Shaping a minibinder against DarP

A glutamate on a helix of DarP, a bacterial ribosome maturation protein, stands out at this site: both helices of the 69-residue starting binder reach it.

Target: MKPDKTENTEHGIEPVSKTKRKAEADALQAIGVTLTELPRDKLNKLDLPEALLDAVNEAKRITSNGALRRQMQYIGRLMRDIDTDPIVEQLQRWEGSHTEENARFHRLEQWRNRLIEDESALSEFISEFPNTEAQQVRNLIRNARREHAAGKPPKSSRELFKLLRSITEAPPPGTELSAD

Starting binder: MSLIDFGIEYLRELLRKYERRMRELRRRIEESGGGDPRLEREFEIVFSVYKFIRRNLRALERRRRRRRR

Modelled complex:
Amino acid sequence: MKPDKTENTEHGIEPVSKTKRKAEADALQAIGVTLTELPRDKLNKLDLPEALLDAVNEAKRITSNGALRRQMQYIGRLMRDIDTDPIVEQLQRWEGSHTEENARFHRLEQWRNRLIEDESALSEFISEFPNTEAQQVRNLIRNARREHAAGKPPKSSRELFKLLRSITEAPPPGTELSAD
Amino acid sequence: MSLIDFGIEYLRELLRKYERRMRELRRRIEESGGGDPRLEREFEIVFSVYKFIRRNLRALERRRRRRRR
């Protein structure tokens, strides 16, 4: 089935094409908002059509919420007639470096939780990070368990996270080439 | 209101719209007993865009957090 505007809802059946058009329009709104928050040097790298670039730059100068909402809608309309896939791909590439930071943060939280809950986790951590000062980590684990059992604020758990981050902190990833 | 605060709230409004739409679609799917391909296709489209808007919102929230530090 290929629902589109020419194969309209005869007899009251809502076509999937209407849902898709609304969803695409709302995705364009999200792209537009993201564009207005880019620094100008990045915005210029996207090679936007002049009308769109001008509209995005104008949004940066608007201070009224009502006018800004109207400007966001206008930006969304301008994007209907362009191929936004390259824009989305570039935005995702820039965001990918932040995603790696978030993944590392999540791994650190998983390590901290495992270290507190699982007696075998410390030896596994040291095998992966051999420069670990094991006694220091053991003390924080013990204190974090005690604080949790007593219902106290998790001071040692937070300090453990900071220590794990310093142990596992890697050089900036922008210059690293991984061998498989 | 700063531009980033406006942008975050604008995307939050869109997400609330999509959360309501997904809730209604889940209700309709349950009423049909499941397996209605049109309702399932509609849910897939709505959910895909919801995830996209949420990703954009989270990126703005991270930018705001960095600027406040």

That glutamate is the target's E37. Nearby lie its nonpolar A30, V33, L68 and M72, with charged D26, R69 and E95 around them. All structures here are models, and every reported effect on binding comes from computation, not experiment. Each trial mutates the template, the best binder so far.

Trial 1. Should I prioritize G7S with F52H when choosing binders to make? Prediction: No, binding falls sharply. On the first helix, S7 adds a hydrogen bond to the target's E37, while the binder's I4 loses its backbone bond there. On the second, H52 bonds to the backbone of target A27 but gives up phenylalanine's contacts with A30 and V88. A polar ring may suit that greasy patch poorly, though either mutation could be responsible.

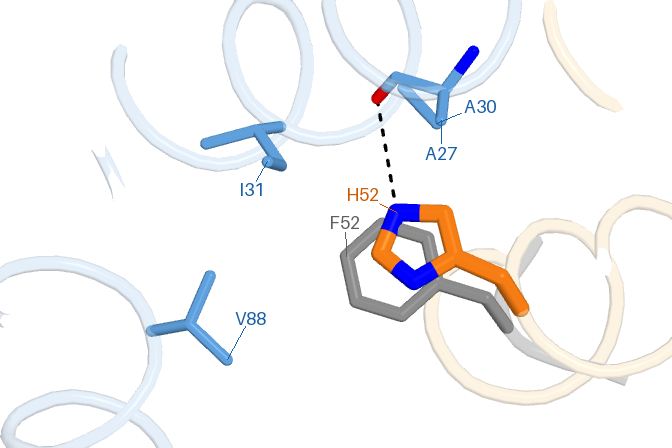
F52H beside target A27, A30, I31 and V88, with the old side chain gray, the new one orange and target residues blue. Only one of the repeated predictions is pictured each time, with dashes for its possible hydrogen bonds; the text counts only contacts that most of the models share.

Trial 2. Is the E13Q, E42R, L60V variant likely to gain or lose affinity? Prediction: Likely to lose it. Q13 reduces a salt bridge with target R69 to a hydrogen bond. R42 replaces repulsion from target E14 with a bond to its backbone, and V60 still meets target E37. These mixed changes single out no cause.

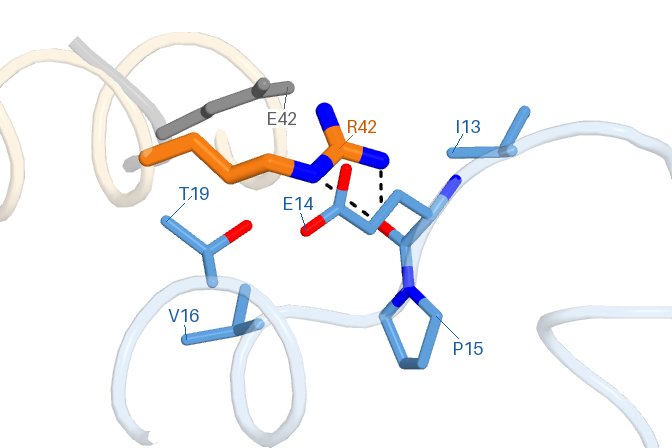
E42R with target E14, V16 and T19.

Trial 3. How does L3A with I4V rate for affinity? Prediction: Strongly negative. L3 nestles among the target's T36, E37, K60 and L68, whereas alanine only grazes E37. V4 preserves isoleucine's contacts, so the emptied space at position 3 is the likelier cause.

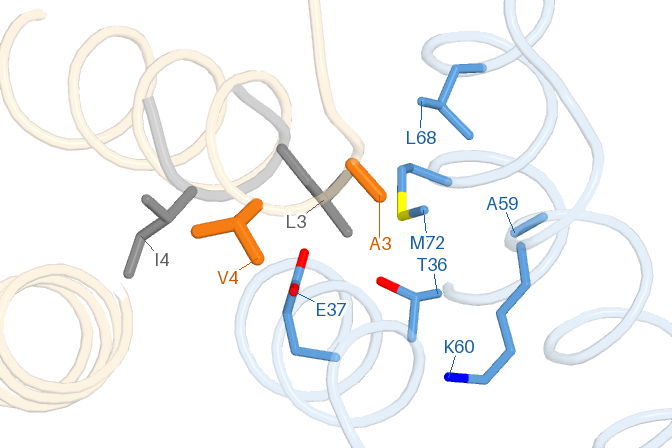
L3A and I4V with target T36, E37, K60 and L68.

Trial 4. Does E42M strengthen or weaken the complex? Prediction: It strengthens it. On the second helix, glutamate hydrogen-bonds to target T19 but lies near the like-charged E14. Methionine gives up that bond and rests against target V16. Relief from repulsion and a nonpolar contact probably outweigh the loss. E42M enters the template.

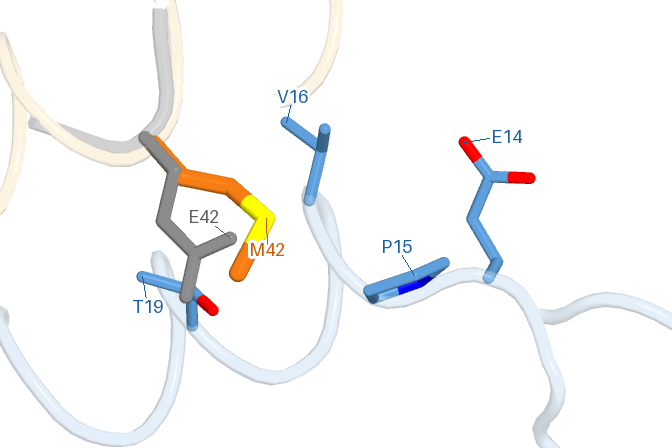
E42M with target E14, V16 and T19.

Trial 5. Should L11I with I53L be a priority? Prediction: No, binding falls. I11 still meets target A30 and V33, and position 53 remains marginal, but the binder's F52 loses target V88. Altered side-chain branching may disturb the fit.

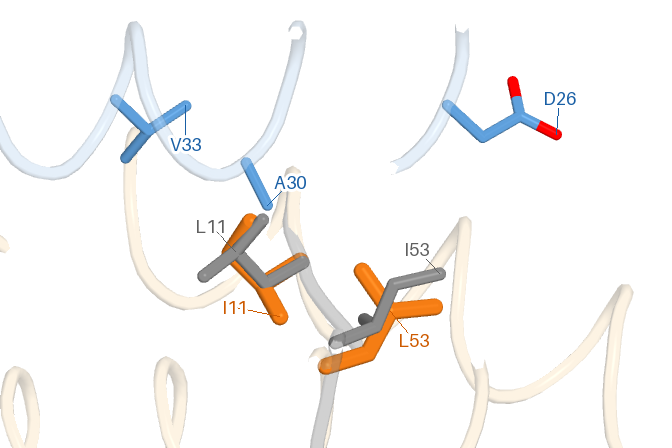
L11I and I53L with target D26, A30 and V33.

Trial 6. Is S2T likely to gain or lose affinity? Prediction: Probably neither. The pose shifts, but neither serine nor threonine at this loop position holds on to the target. The template keeps S2.

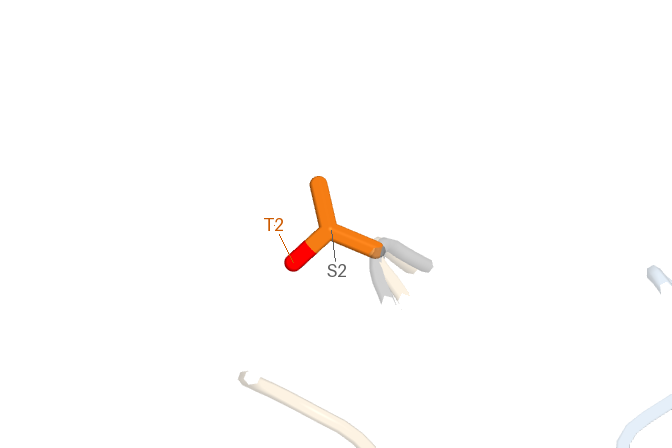
S2T, with the old binder laid onto the new pose and no target residue near enough to draw.

Trial 7. Is K17Q with M42E positive, negative or null for affinity? Prediction: Strongly negative. Q17 forfeits a salt bridge with target D26, and E42 exchanges target V16 for T19. Undoing trial 4 plausibly explains part of the drop, and the lost bridge may add to it.

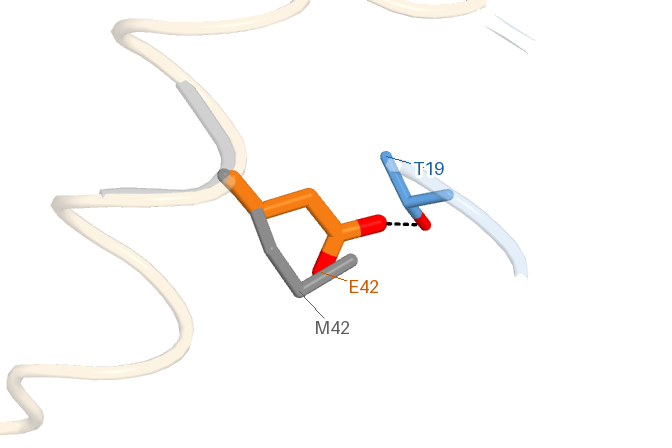
M42E by target T19, with the old binder laid onto the new pose.

Trial 8. Do L3Y, M42L and I45T together strengthen or weaken the complex? Prediction: They weaken it greatly. The template's L3 sits against target L68 and its neighbors, M42 against V16, and I45 against K20. The variant cannot be placed reliably, so its contacts offer no explanation.

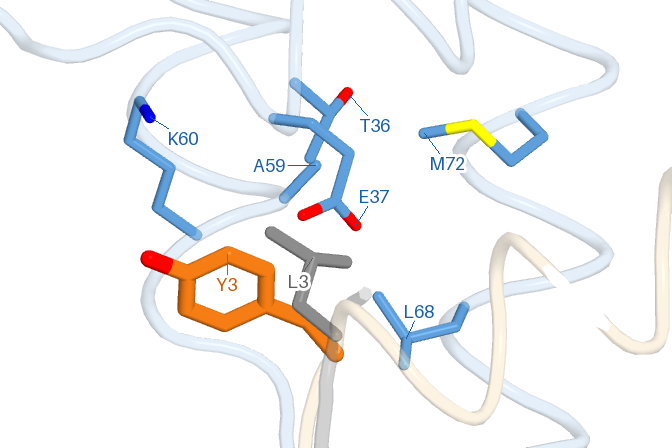
L3Y with target T36, E37, K60 and L68.

Trial 9. Should I prioritize the L3F, L11A, R63K variant? Prediction: No, binding drops steeply. F3 reaches target V33 and M72 but leaves K60, and K63 gains a salt bridge with target E37. A11 loses target A30 and V33, while the binder's I4 loses its backbone bond and F52 some of its packing. The new bridge apparently cannot offset the disturbed nonpolar fit.

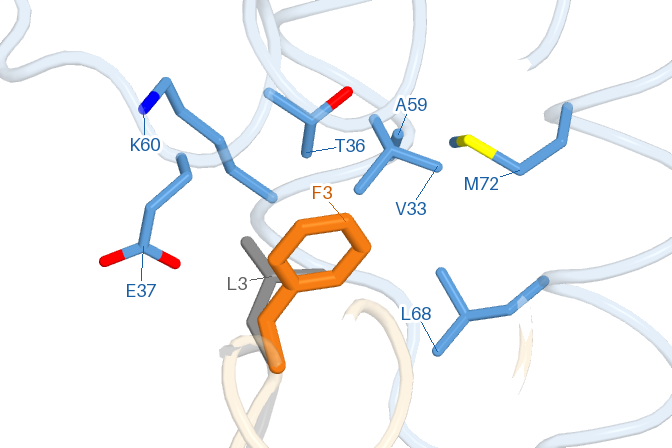
L3F with target V33, T36, E37, K60, L68 and M72.

Trial 10. Would G7S alone gain or lose affinity? Prediction: It likely loses. Serine again hydrogen-bonds to target E37, where glycine makes only glancing contact. The pose shifts, the binder's L3 leaves target T36, and I4 again loses its backbone bond. Glycine probably lets the helices approach more closely.

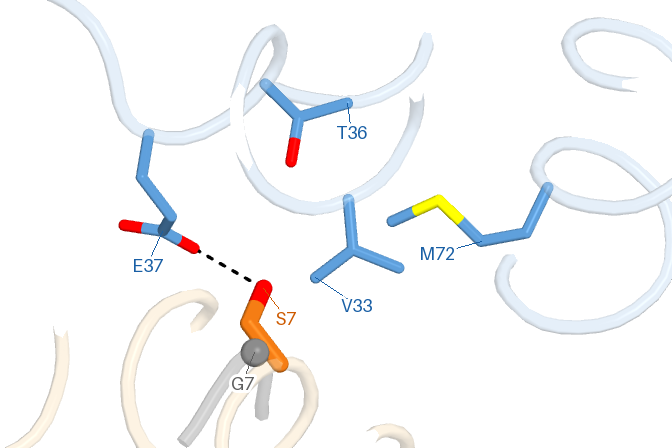
G7S with target V33, T36 and E37.

Trial 11. How does L14M with R69Q rate for affinity? Prediction: Positive, most likely. M14 lies against target D26 as leucine did, and the binder's position 69, in its tail, makes no lasting contact either way. The pose shifts and the binder's K17 loses its bridge to D26, so the contacts leave the gain unexplained. Both mutations enter the template.

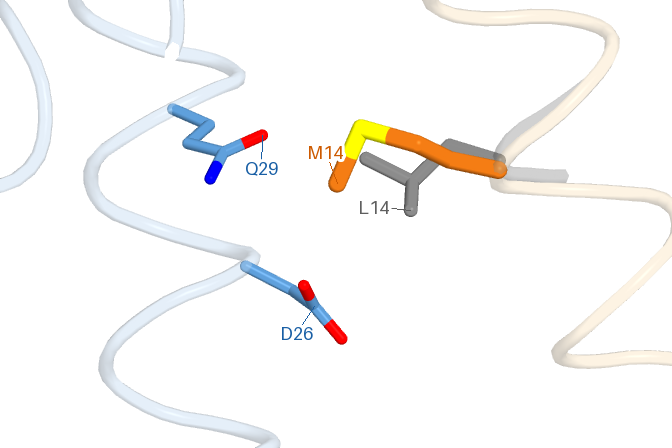
L14M with target D26 and Q29.

Trial 12. Do Y18K, N56H and A59S strengthen or weaken the complex? Prediction: They strengthen it. K18 turns a hydrogen bond with target D26 into a salt bridge. H56 keeps asparagine's bond to target T34 and extends to I31, while S59 adds a hydrogen bond to target E95. Each looks complementary, but none is tested alone. All three enter the template.

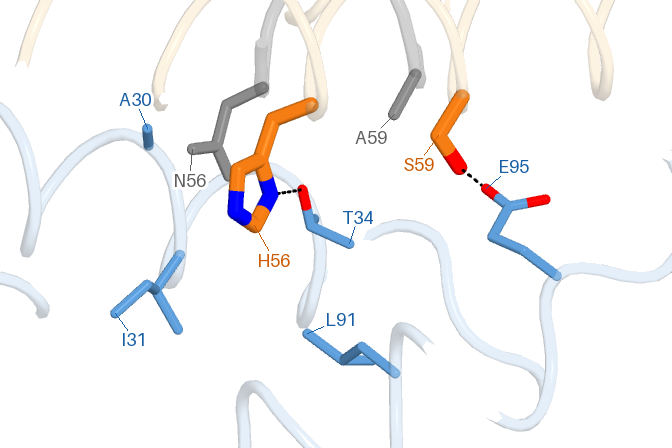
N56H and A59S with target A30, I31, T34 and E95.

Trial 13. Should I prioritize Y10F, R26E and F47A together? Prediction: No particular reason to, as binding is about unchanged. F10 loses the hydrogen bond to target Q29 but keeps the ring's contacts, including V33, R69 and M72, suggesting the hydroxyl is dispensable. Binder positions 26 and 47 stay off the interface. The template stands.

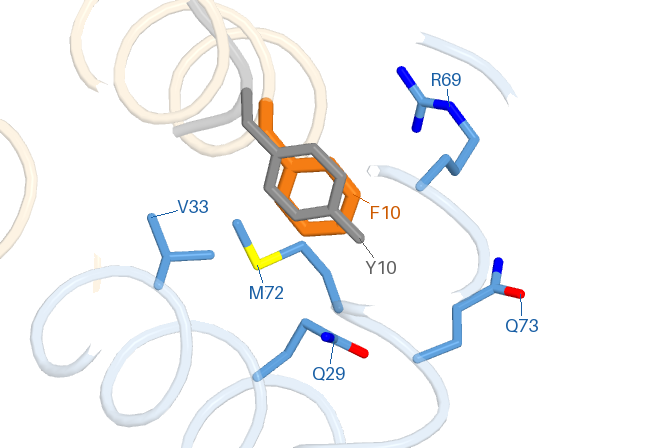
Y10F with target Q29, V33, R69 and M72.

Trial 14. Is R38E likely to gain or lose affinity? Prediction: Neither, as affinity probably holds. Both side chains lean on target V16 from the second helix, so charge seems unimportant here. R38 stays.

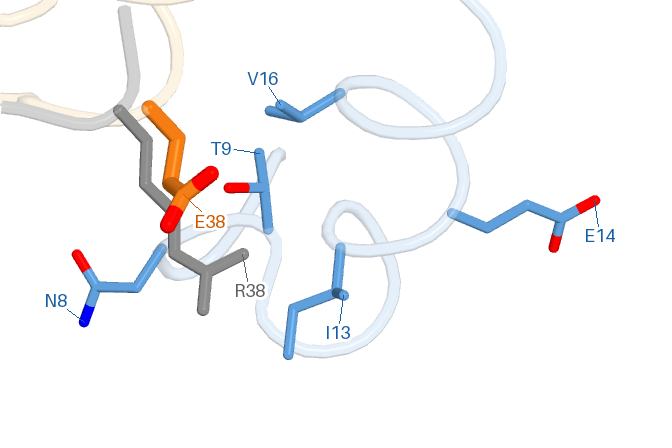
R38E with target I13, E14 and V16.

Trial 15. Is V46A positive, negative or null for affinity? Prediction: Null, most likely. Valine only brushes target T19, so alanine presumably has little to lose by withdrawing. V46 stays.

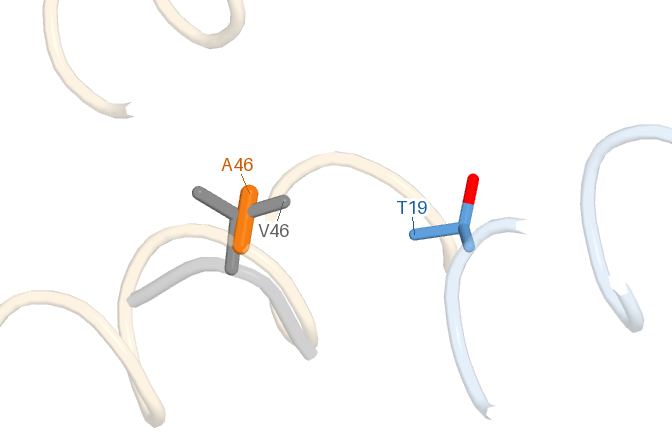
V46A with target T19.

Trial 16. Do L11M, K18R and R62H strengthen or weaken the complex? Prediction: They weaken it. In a shifted pose, M11 retains target A30 and V33. R18 keeps the bridge to target D26 but approaches the positive K22, and H62 loses the bridge to target E95. Either electrostatic change could contribute.

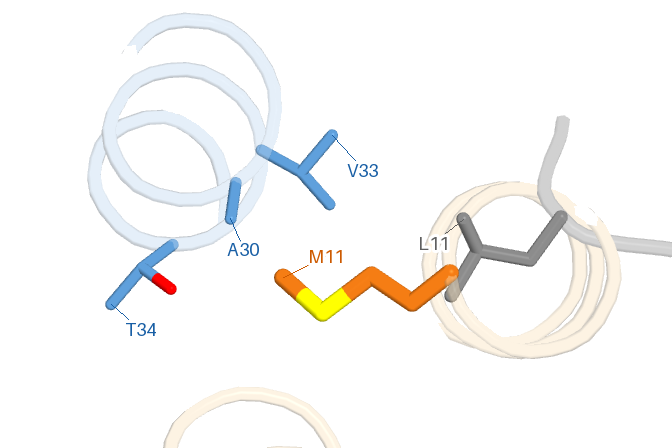
L11M with target A30, V33 and T34.

Trial 17. Should R26H with R67K be a priority? Prediction: Not especially, since binding holds about level. Binder position 26 remains out of contact. K67 drops arginine's salt bridge with target E37, suggesting that this link near the binder's end adds little. Neither is kept.

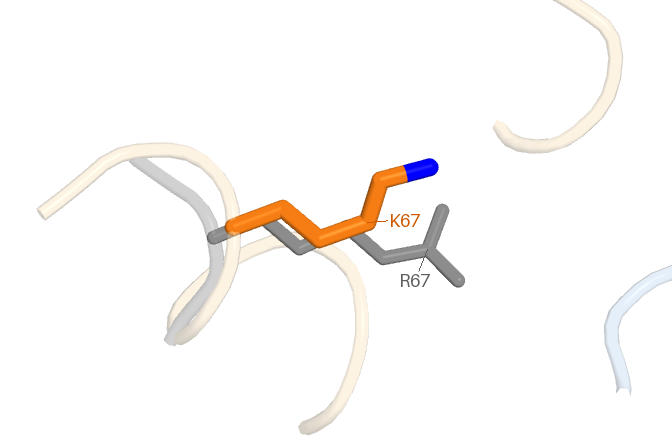
R67K, with the old binder laid onto the new pose and no target residue near enough to draw.

Trial 18. Is the E13Q, R38K, R63M variant likely to gain or lose affinity? Prediction: Likely neither. Q13 again swaps the bridge with target R69 for a hydrogen bond, K38 still meets target V16, and M63 remains peripheral. This hints that E13Q was not the main cost in trial 2. The template stands.

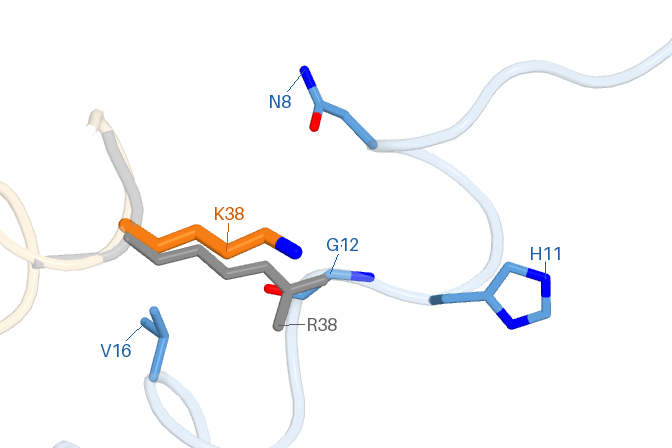
R38K with target N8, H11 and V16.

The best design comes from trial 12 and carries L14M, Y18K, E42M, N56H, A59S and R69Q. It is predicted to bind far better than the starting binder, with a confidently modelled interface.

Final binder: MSLIDFGIEYLREMLRKKERRMRELRRRIEESGGGDPRLERMFEIVFSVYKFIRRHLRSLERRRRRRRQ

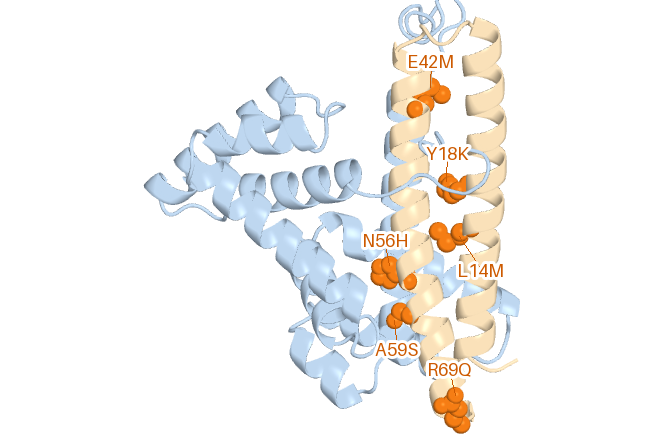
The final complex, with the target pale blue, the binder pale orange and side chains that differ from the start as orange spheres.

What does DarP want from a binder? The predictions favor a closely fitted nonpolar face: leucine at 3 by target T36 and L68, aromatic rings at 6 and 10 by target M72, leucine at 11 over target A30 and V33, and phenylalanine at 52 by target I31 and V88. Much of this evidence comes from combined mutations, and F6 is never varied. Single mutations support glycine at 7 and methionine rather than glutamate at 42, near target V16 and E14.

Around that face, the favored design pairs K18 with target D26, H56 with target T34, and S59 and R62 with target E95. Binder positions 2, 26, 38, 46 and 47 appear tolerant. The predictions argue against resizing the nonpolar anchors, placing like charges together, or adding a bond to target E37 at the expense of the close fit around it.